# Antibody mutations at an arginine-bearing loop of gacX

An arginine projects from a surface loop of gacX, a Rho GTPase-activating protein from Dictyostelium discoideum. It is the landmark of the site considered here, where an antibody Fv sits against loops and helices carrying both positive and negative charges.

Target sequence: STVEEVNIPLFLHNGFKYIIQHGLGIEGIFRIAGTKDKVKQLQMQLDKGENIDYDASKVDPVDLADLMKIYFRELPDCLLQSDQYDHFISLLTLDRLGQIQKLRELVSSLRPENREMLKQLIWFLGRIAVNSTTNKMSEENLGLVWGPNLLWKGGKAVSTTDMMELMAGAGKIKLIVTLLIEEQEHVF

Starting Fv: VH: QVQLVQSGAEVKKPGASVKVSCKASGYTFTSYYMHWVRQAPGQGLEWMGWIDPSDSFNWYNEKFKGKATMTSDTSASTAYMELSSLRSDDTAVYYCARGYDDSDAWFDYWGQGTTVTVSS VL: DIVMTQSPSTLSASVGDRVTITCKADEDIESELAWYQQKPGKAPKLLISDASKLQSGVPSRFSGSGSGTEFTLTISSLQPDDFATYFCQQYNSTPWTFGQGTKLEIK

Structure prediction before any mutation:
């Protein structure tokens, strides 16, 4: 790897390649559920630090898709950084040009490792969306699925009010991720 | 209280189509998936697919692709399932059922069922 | 498709009896299994999720156990309201599939 391949986890790097090779035509990829015991097995391998050879194991791309979502949800803090939640949500009050400009600013302010992982993820999601006539996964569908995995308000939910507030923002987070995918050439 | 109320029984001839409705109340319609499950007379239950009312994305059991079409109307909090090119073996009770999402597919609330009878 | 097989297909029992209904999967489904009760002319009612998690409002005489490929629903002391058909359902892998049902009849 080069210095420009800022350290994203190997399983993600190889996973993106694997899904591009085998999963772009799968209807509902990232949206349909994987096989739960197989996803659990993959997660256990990852937790043990084992490299997963997706080709040798003939991993179902749908199972790998679930593993990826689980990885992001289990990060100590969300990829878009929970202290930036209100800033991301507030960009939706702007017109489209303002949204793109604000999004570029917010992305550039992320920690470098988060920004690089986001860039590669969004590029990858764009590859899926280009094939949406086959796989039914438009930018908006991907935004719906990935939103909750990439951005949440800080702290653990300890009350019903906190959980209700998190759920109420889900539609807004969907729009932010959709915008990232649609406008990535202007944001990164 | 969560409630799913389905449209009434239908008698159809082979080749016709039928559209069953399922009106939801007592919860945020767009926060849960709506599943459809059929039960032929004296038979077990078969899962047919789901629709996410928030964006109308749907997913079908392969057995029912081309037979069933699932839609929703968020302004009316109503899910629909249309069956096309009806045959006598489509005779069944059709249920709508609420599931949390695409993976936690245990169904906590069910409609009362809609009997579709296909006879010549 | 994961095939869910229930046994017995029909069970005759008396009020107060302890009954056990078995559900077998032809593949490992971990604990991704639900149990439903269905009375004639009515929709199914969810009793148990995650193989053993009793749903709110379901009487404590109902219990579920098992993991992997074999699961049981137990009713510790039958009441008149319990005579119905019972279905298991897996949600480990699509398509979601149901057992063929077990009809619990009064003796």
């Amino acid at each position: 790897s080069t210095v420009e391949e800022v350290n994203i986890p190997l399983f993600l790097h190889n996973g993106f390649k694997y899904i591009i090779q085998h999963g772009l035509g799968i209807e509902g990829i990232f949206r349909i559920a994987g096989t739960k015991d197989k996803v659990k097995q993959l997660q256990m391998q990852l937790d043990k630090g084992e490299n997963i050879d997706y080709d040798a194991s003939k991993v179902d791309p749908v199972d790998l898709a679930d593993l990826m979502k689980i990885y992001f949800r289990e990060l100590p803090d969300c990829l878009l950084q929970s202290d930036q939640y209100d800033h991301f949500i507030s960009l939706l009050t702007l017109d489209r040009l303002g949204q793109i400009q604000k999004l570029r600013e917010l992305v550039s302010s992320l920690r470098p490792e988060n920004r690089e992982m986001l860039k590669q993820l969004i590029w990858f999601l764009g590859r899926i969306a280009v094939n949406s006539t086959t796989n039914k996964m438009s930018e908006e569908n991907l935004g719906l699925v990935w939103g909750p995995n990439l951005l949440w308000k800080g702290g653990k939910a300890v009350s019903t009010t906190d959980m209700m507030e998190l759920m109420a923002g889900a539609g807004k987070i969907k729009l932010i991720v959709t915008l990232l995918i649609e406008e990535q050439e202007h944001v990164f | 209280q969560v409630q799913l109320v389905q449209s009434g029984a239908e008698v159809k001839k082979p080749g016709a189509s039928v559209k069953v409705s399922c009106k939801a109340s007592g919860y945020t319609f767009t926060s849960y998936y709506m599943h459809w499950v059929r039960q032929a007379p004296g038979q077990g239950l078969e899962w047919m697919g789901w629709i996410d009312p928030s964006d109308s994305f749907n997913w079908y059991n392969e057995k029912f692709k081309g037979k069933a079409t699932m839609t929703s109307d968020t302004s009316a909090s109503t899910a629909y399932m249309e069956l096309s090119s009806l045959r006598s073996d489509d005779t069944a009770v059709y249920y709508c059922a609420r599931g949390y999402d695409d993976s936690d597919a245990w169904f906590d609330y069910w409609g009362q069922g809609t009997t579709v009878t296909v006879s010549s | 498709d994961i095939v869910m097989t229930q046994s017995p297909s029909t069970l005759s029992a008396s009020v107060g009896d302890r009954v056990t209904i078995t559900c077998k999967a032809d593949e490992d489904i971990e604990s991704e299994l639900a149990w439903y009760q269905q009375k004639p002319g009515k929709a199914p009612k969810l009793l148990i999720s995650d193989a053993s998690k009793l749903q709110s409002g379901v009487p404590s005489r109902f219990s579920g156990s098992g993991s992997g490929t074999e699961f049981t629903l137990t009713i510790s002391s039958l009441q008149p309201d319990d005579f119905a058909t019972y279905f298991c359902q897996q949600y480990n892998s699509t398509p979601w599939t149901f057992g063929q049902g077990t009809k619990l009849e009064i003796k």

Residues are numbered sequentially along each chain, not by an antibody numbering scheme. Antibody positions are labeled heavy or light, and all others belong to the target. Every structure and effect on binding is computed, and none has been tested by experiment.

In the starting model, heavy D52 and D55 in CDR-H2 form salt bridges with that arginine, target R31, while heavy K65 in the framework pairs with target E27. The light chain meets the target from T35 to K40. Each design is compared with the baseline, the best sequence so far, which at first is the starting Fv.

## Design 1: heavy F57E and light S93E

With heavy F57E and light S93E, predicted binding is much weaker. In the baseline, heavy F57 in CDR-H2 lies against target R31, K136, M137 and N141, and light S93 in CDR-L3 hydrogen-bonds to target T35.

The mutant cannot be placed reliably, so its contacts are unknown. Replacing a well-packed ring with a charged group is plausibly costly, but either mutation could be responsible. Neither is kept.

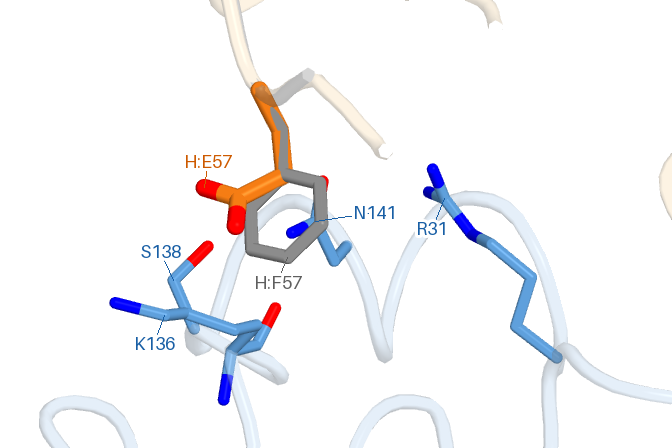
Heavy F57E near target R31, K136 and N141, with the old binder overlaid on the new pose, the old side chain in gray, the new in orange and target residues in blue. Only one of the repeated predictions is pictured each time, with dashes for its possible hydrogen bonds; the text goes by what most predictions agree on, which may be fewer bonds.

## Design 2: heavy F57W and heavy N58Q

The combination of heavy F57W and N58Q outperforms the baseline in silico. Tryptophan extends the packing to target G28 and I32 and hydrogen-bonds to N141 and the K136 backbone. Next door, glutamine gives up the hydrogen bonds that heavy N58 makes with target K136.

The larger ring, with its polar NH, seems the likelier source of the gain, although it is not tested alone. Both mutations enter the baseline.

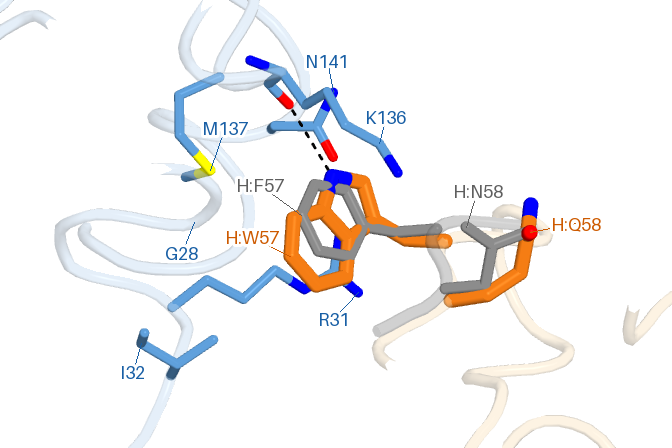
Heavy F57W and N58Q with target G28, R31, I32, K136, M137 and N141.

## Design 3: heavy Q58E

Heavy Q58E is predicted to be harmless, with no gain. Glutamine only grazes target E27 and K136, and glutamate grazes E27 alone. The new negative charge forms no salt bridge with the nearby lysine, which may explain why it adds nothing. The baseline keeps glutamine.

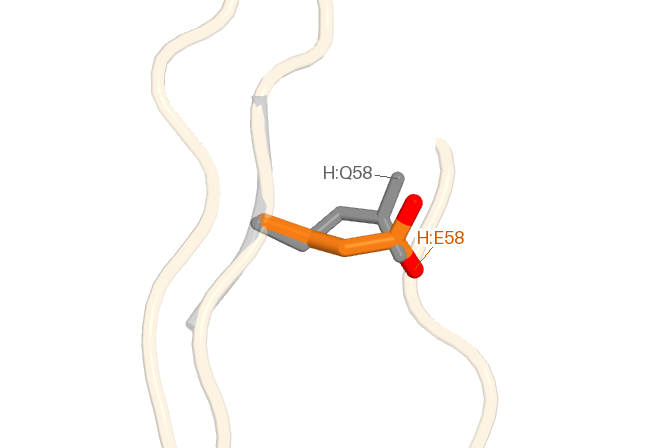
Heavy Q58E, with no target residue near enough to be drawn.

## Design 4: heavy S54W

Heavy S54W leaves predicted affinity about the same. This CDR-H2 serine hardly reaches target L144, whereas tryptophan rests against L144, M167 and G171. The contacts do not explain why the extra hydrophobic packing brings no benefit, and the mutation is set aside.

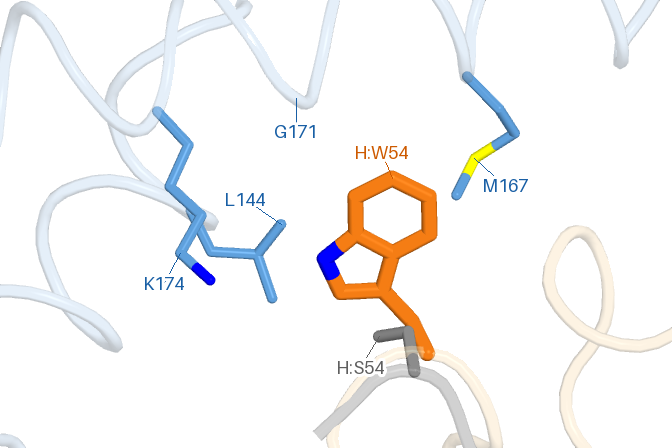
Heavy S54W with target L144, M167, G171 and K174.

## Design 5: heavy Q58D

Predicted affinity increases with heavy Q58D. In place of glutamine's marginal contacts, aspartate makes a salt bridge with target K136 and hydrogen-bonds to it through its own backbone.

Glutamate carries the same charge without helping, so geometry probably matters too: aspartate, shorter by one methylene, appears to hold its carboxylate where the lysine can reach it. Heavy D58 joins the baseline.

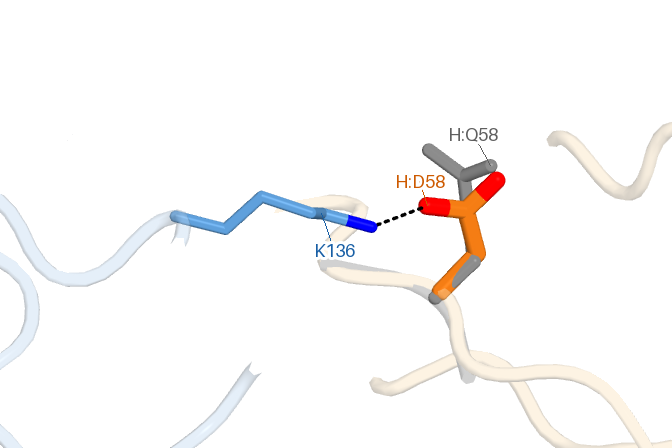
Heavy Q58D beside target K136.

## Design 6: heavy W59R and light S93D

Heavy W59R with light S93D ranks far lower. In the baseline, heavy W59 in CDR-H2 covers target E27 and I32, and light S93 sits against T35 with a hydrogen bond. The mutant yields no trustworthy arrangement of the complex.

Arginine may be a poor partner for the nonpolar isoleucine, and an acid may fit badly beside the threonine, but these effects cannot be separated. The baseline stands.

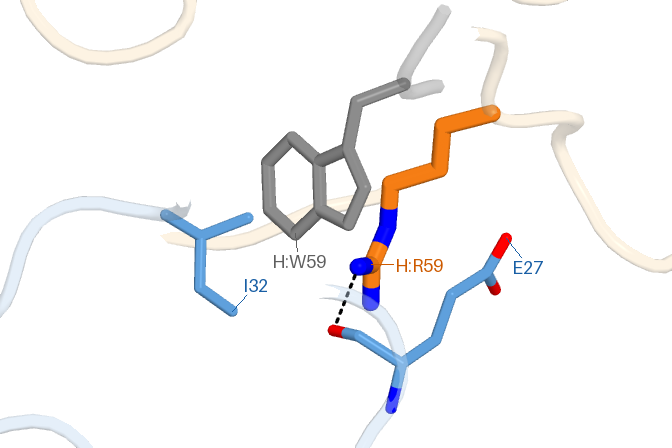
Heavy W59R with target E27 and I32.

## Design 7: heavy W59Y and light D28N

Heavy W59Y with light D28N ranks about level with the baseline. Tyrosine preserves the packing against target E27 and I32, suggesting that another aromatic ring can serve here. In CDR-L1, light position 28 only brushes target D37, as either aspartate or asparagine. The pair is not carried forward.

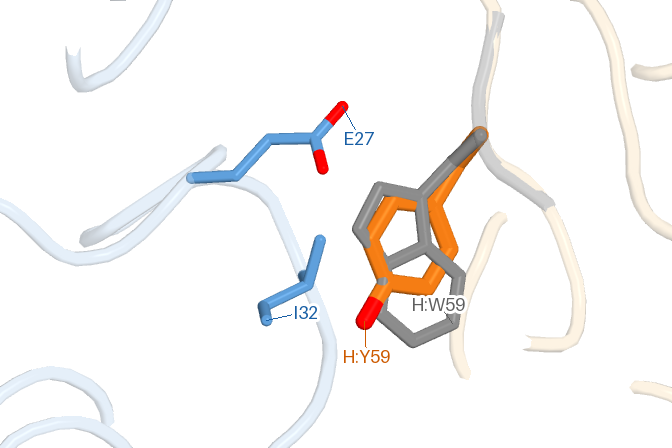
Heavy W59Y with target E27 and I32.

## Design 8: heavy W57Q and heavy W59A

Together, heavy W57Q and W59A are predicted to be very harmful. The baseline's tryptophans cover the target loop from E27 to I32, and heavy W57 also reaches target K136 and M137. Without them, the Fv's position on the target is uncertain. Losing so much aromatic surface is a likely cause, though each mutation's share is unknown. Both tryptophans stay.

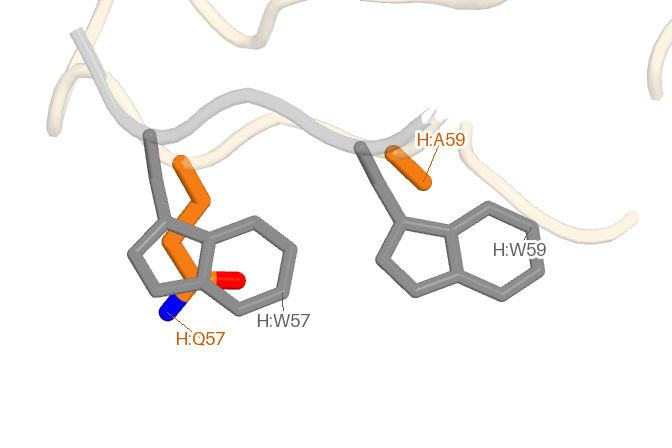
Heavy W57Q and W59A, with the old binder overlaid on the new pose and no target residue near enough to be drawn.

## Design 9: light D28N and light E30N

Light D28N and E30N make predicted binding stronger. Light N28 now hydrogen-bonds to target D37, while light N30 stays against D37 but lacks glutamate's salt bridge to target K40. Nearby, light E32 gains a salt bridge with target K36, and light N92 settles against D37.

Less negative charge around target D37 is one possible benefit, but the side chain at light position 30 also becomes shorter, so charge and size are entangled. Both mutations enter the baseline.

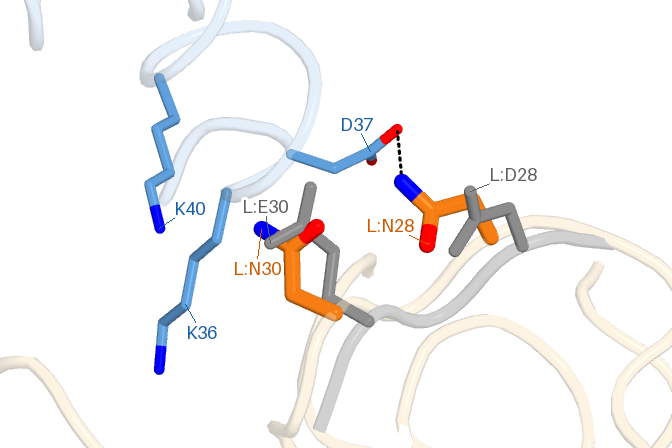
Light D28N and E30N with target K36, D37 and K40.

## Design 10: light N30S and light W96F

The design carrying light N30S and W96F underperforms in silico. Serine exchanges contact with target D37 for a hydrogen bond to K40. In CDR-L3, phenylalanine fails to maintain tryptophan's contact with target A33.

The hydrogen bonds from light N28 to target D37 and from light Y91 to target K36 also disappear. New contacts, including a salt bridge between light E32 and target K40, apparently do not compensate. The loss cannot be assigned to one mutation, and both are dropped.

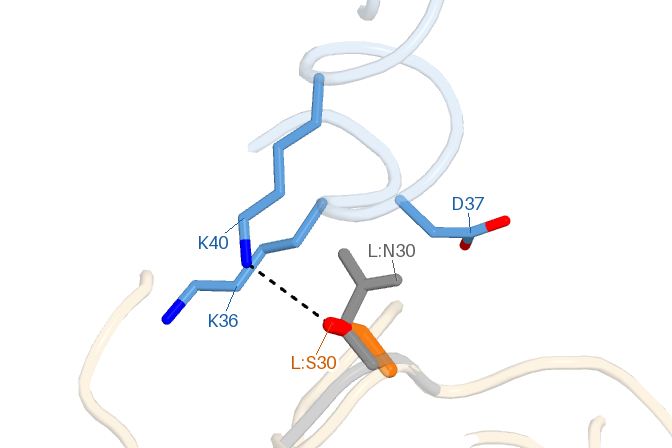
Light N30S with target K36, D37 and K40.

## Design 11: heavy W59V and light N92Y

Predicted affinity decreases sharply with heavy W59V and light N92Y. Valine leaves target E27 and scarcely reaches I32. In CDR-L3, tyrosine still hydrogen-bonds to target D37 but lacks asparagine's bonds to the backbone of K36 and D37.

The Fv shifts, and heavy W57 loses its hydrogen bonds and its contact with target I32. Mutations can thus disturb residues that are themselves unchanged, although which one drives this shift is unclear. Neither is retained.

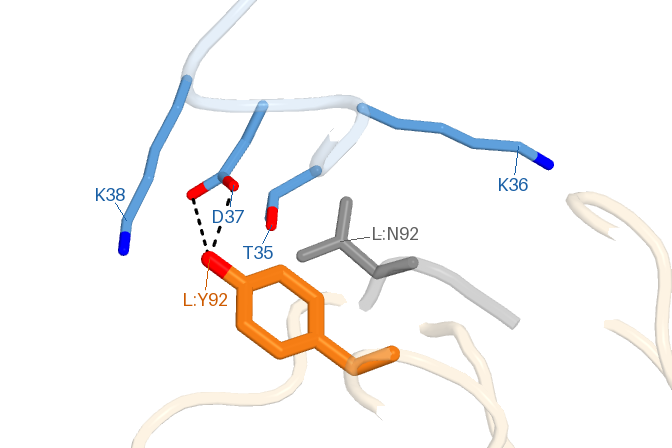
Light N92Y with target T35, K36, D37 and K38.

## Design 12: heavy S103Y and light N30D

Heavy S103Y with light N30D is predicted to be neutral. In CDR-H3, tyrosine keeps serine's backbone hydrogen bond to target K36, lies against A33, K36 and D66, and hydrogen-bonds to D66 and K69. Light D30 touches target D37 as asparagine does, while light E32 loses its salt bridge with K36.

Gains and losses may cancel, or both mutations may matter little. The baseline is unchanged.

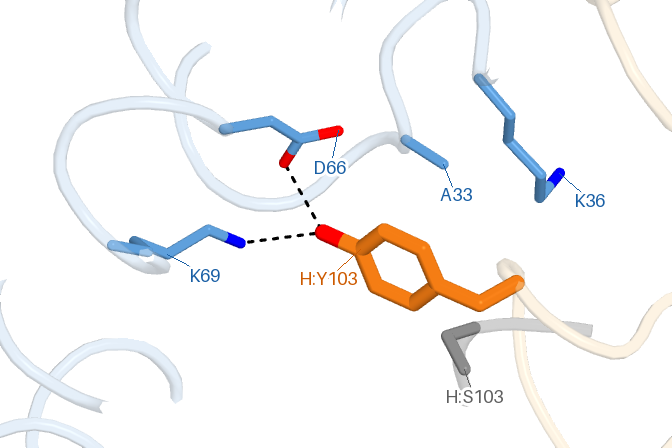
Heavy S103Y with target A33, K36, D66 and K69.

## Design 13: light N30A

Predicted binding holds steady with light N30A. Alanine loses asparagine's contact with target D37, and the hydrogen bond from light N28 to D37 goes too, so neither interaction seems essential.

Since aspartate is also tolerated here, the gain in design 9 may owe more to removing glutamate than to adding asparagine or simply reducing charge. The baseline keeps light N30.

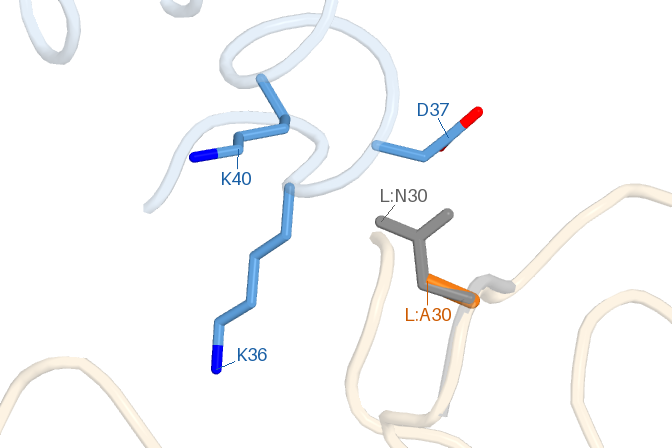
Light N30A with target K36, D37 and K40.

## Design 14: heavy S103Y

On its own, heavy S103Y ranks alongside the baseline. The backbone hydrogen bond to target K36 persists, and tyrosine adds packing against K36 and D66 and a hydrogen bond to D66. Why these additions bring no gain is not evident from the contacts. The result does suggest that light N30D is close to neutral in design 12. Serine stays.

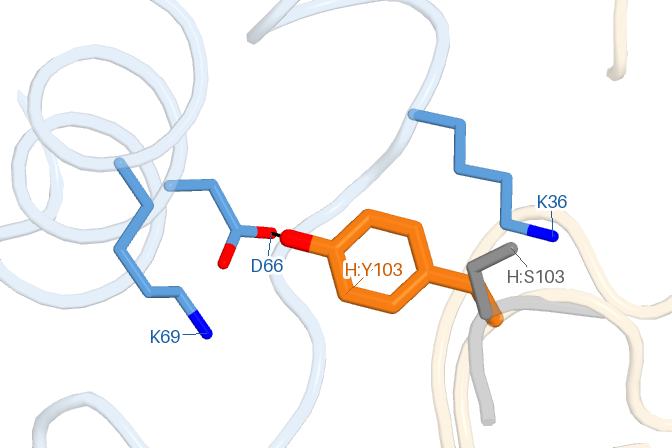
Heavy S103Y with target K36, D66 and K69.

## The highest-ranked design

Design 9 is the best overall and ranks far higher than the starting Fv, with a confidently predicted interface. Relative to the start, it carries heavy F57W and N58D and light D28N and E30N.

Final Fv: VH: QVQLVQSGAEVKKPGASVKVSCKASGYTFTSYYMHWVRQAPGQGLEWMGWIDPSDSWDWYNEKFKGKATMTSDTSASTAYMELSSLRSDDTAVYYCARGYDDSDAWFDYWGQGTTVTVSS VL: DIVMTQSPSTLSASVGDRVTITCKADENINSELAWYQQKPGKAPKLLISDASKLQSGVPSRFSGSGSGTEFTLTISSLQPDDFATYFCQQYNSTPWTFGQGTKLEIK

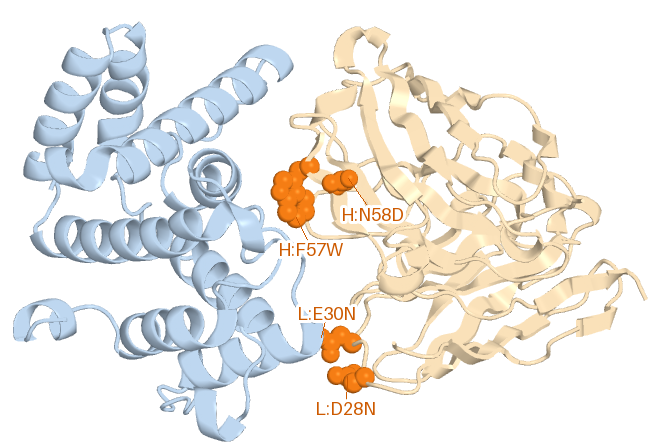
The whole final complex, with the target in pale blue, the binder in pale orange and side chains that differ from the start as orange spheres.

## What gacX wants from a binder

Around target R31, the predictions favor an aromatic and acidic CDR-H2: tryptophan at heavy 57, tryptophan or tyrosine at heavy 59, and aspartate rather than glutamate or glutamine at heavy 58, facing target K136. Heavy D52 and D55 pair with R31, and heavy K65 with target E27, although these positions are never varied.

Along target A33 to D37, the favored model retains light N92, S93 and W96, with heavy D104 and light E32 pairing with target K36. It has asparagine at light 28, while light 30 accepts asparagine, aspartate or alanine.

The predictions argue against nonaromatic residues at heavy 57 and 59, acids at light 93, tyrosine at light 92 and phenylalanine at light 96, though each warning rests on paired mutations. Large rings at heavy 54 or 103 add contact without improving predicted affinity.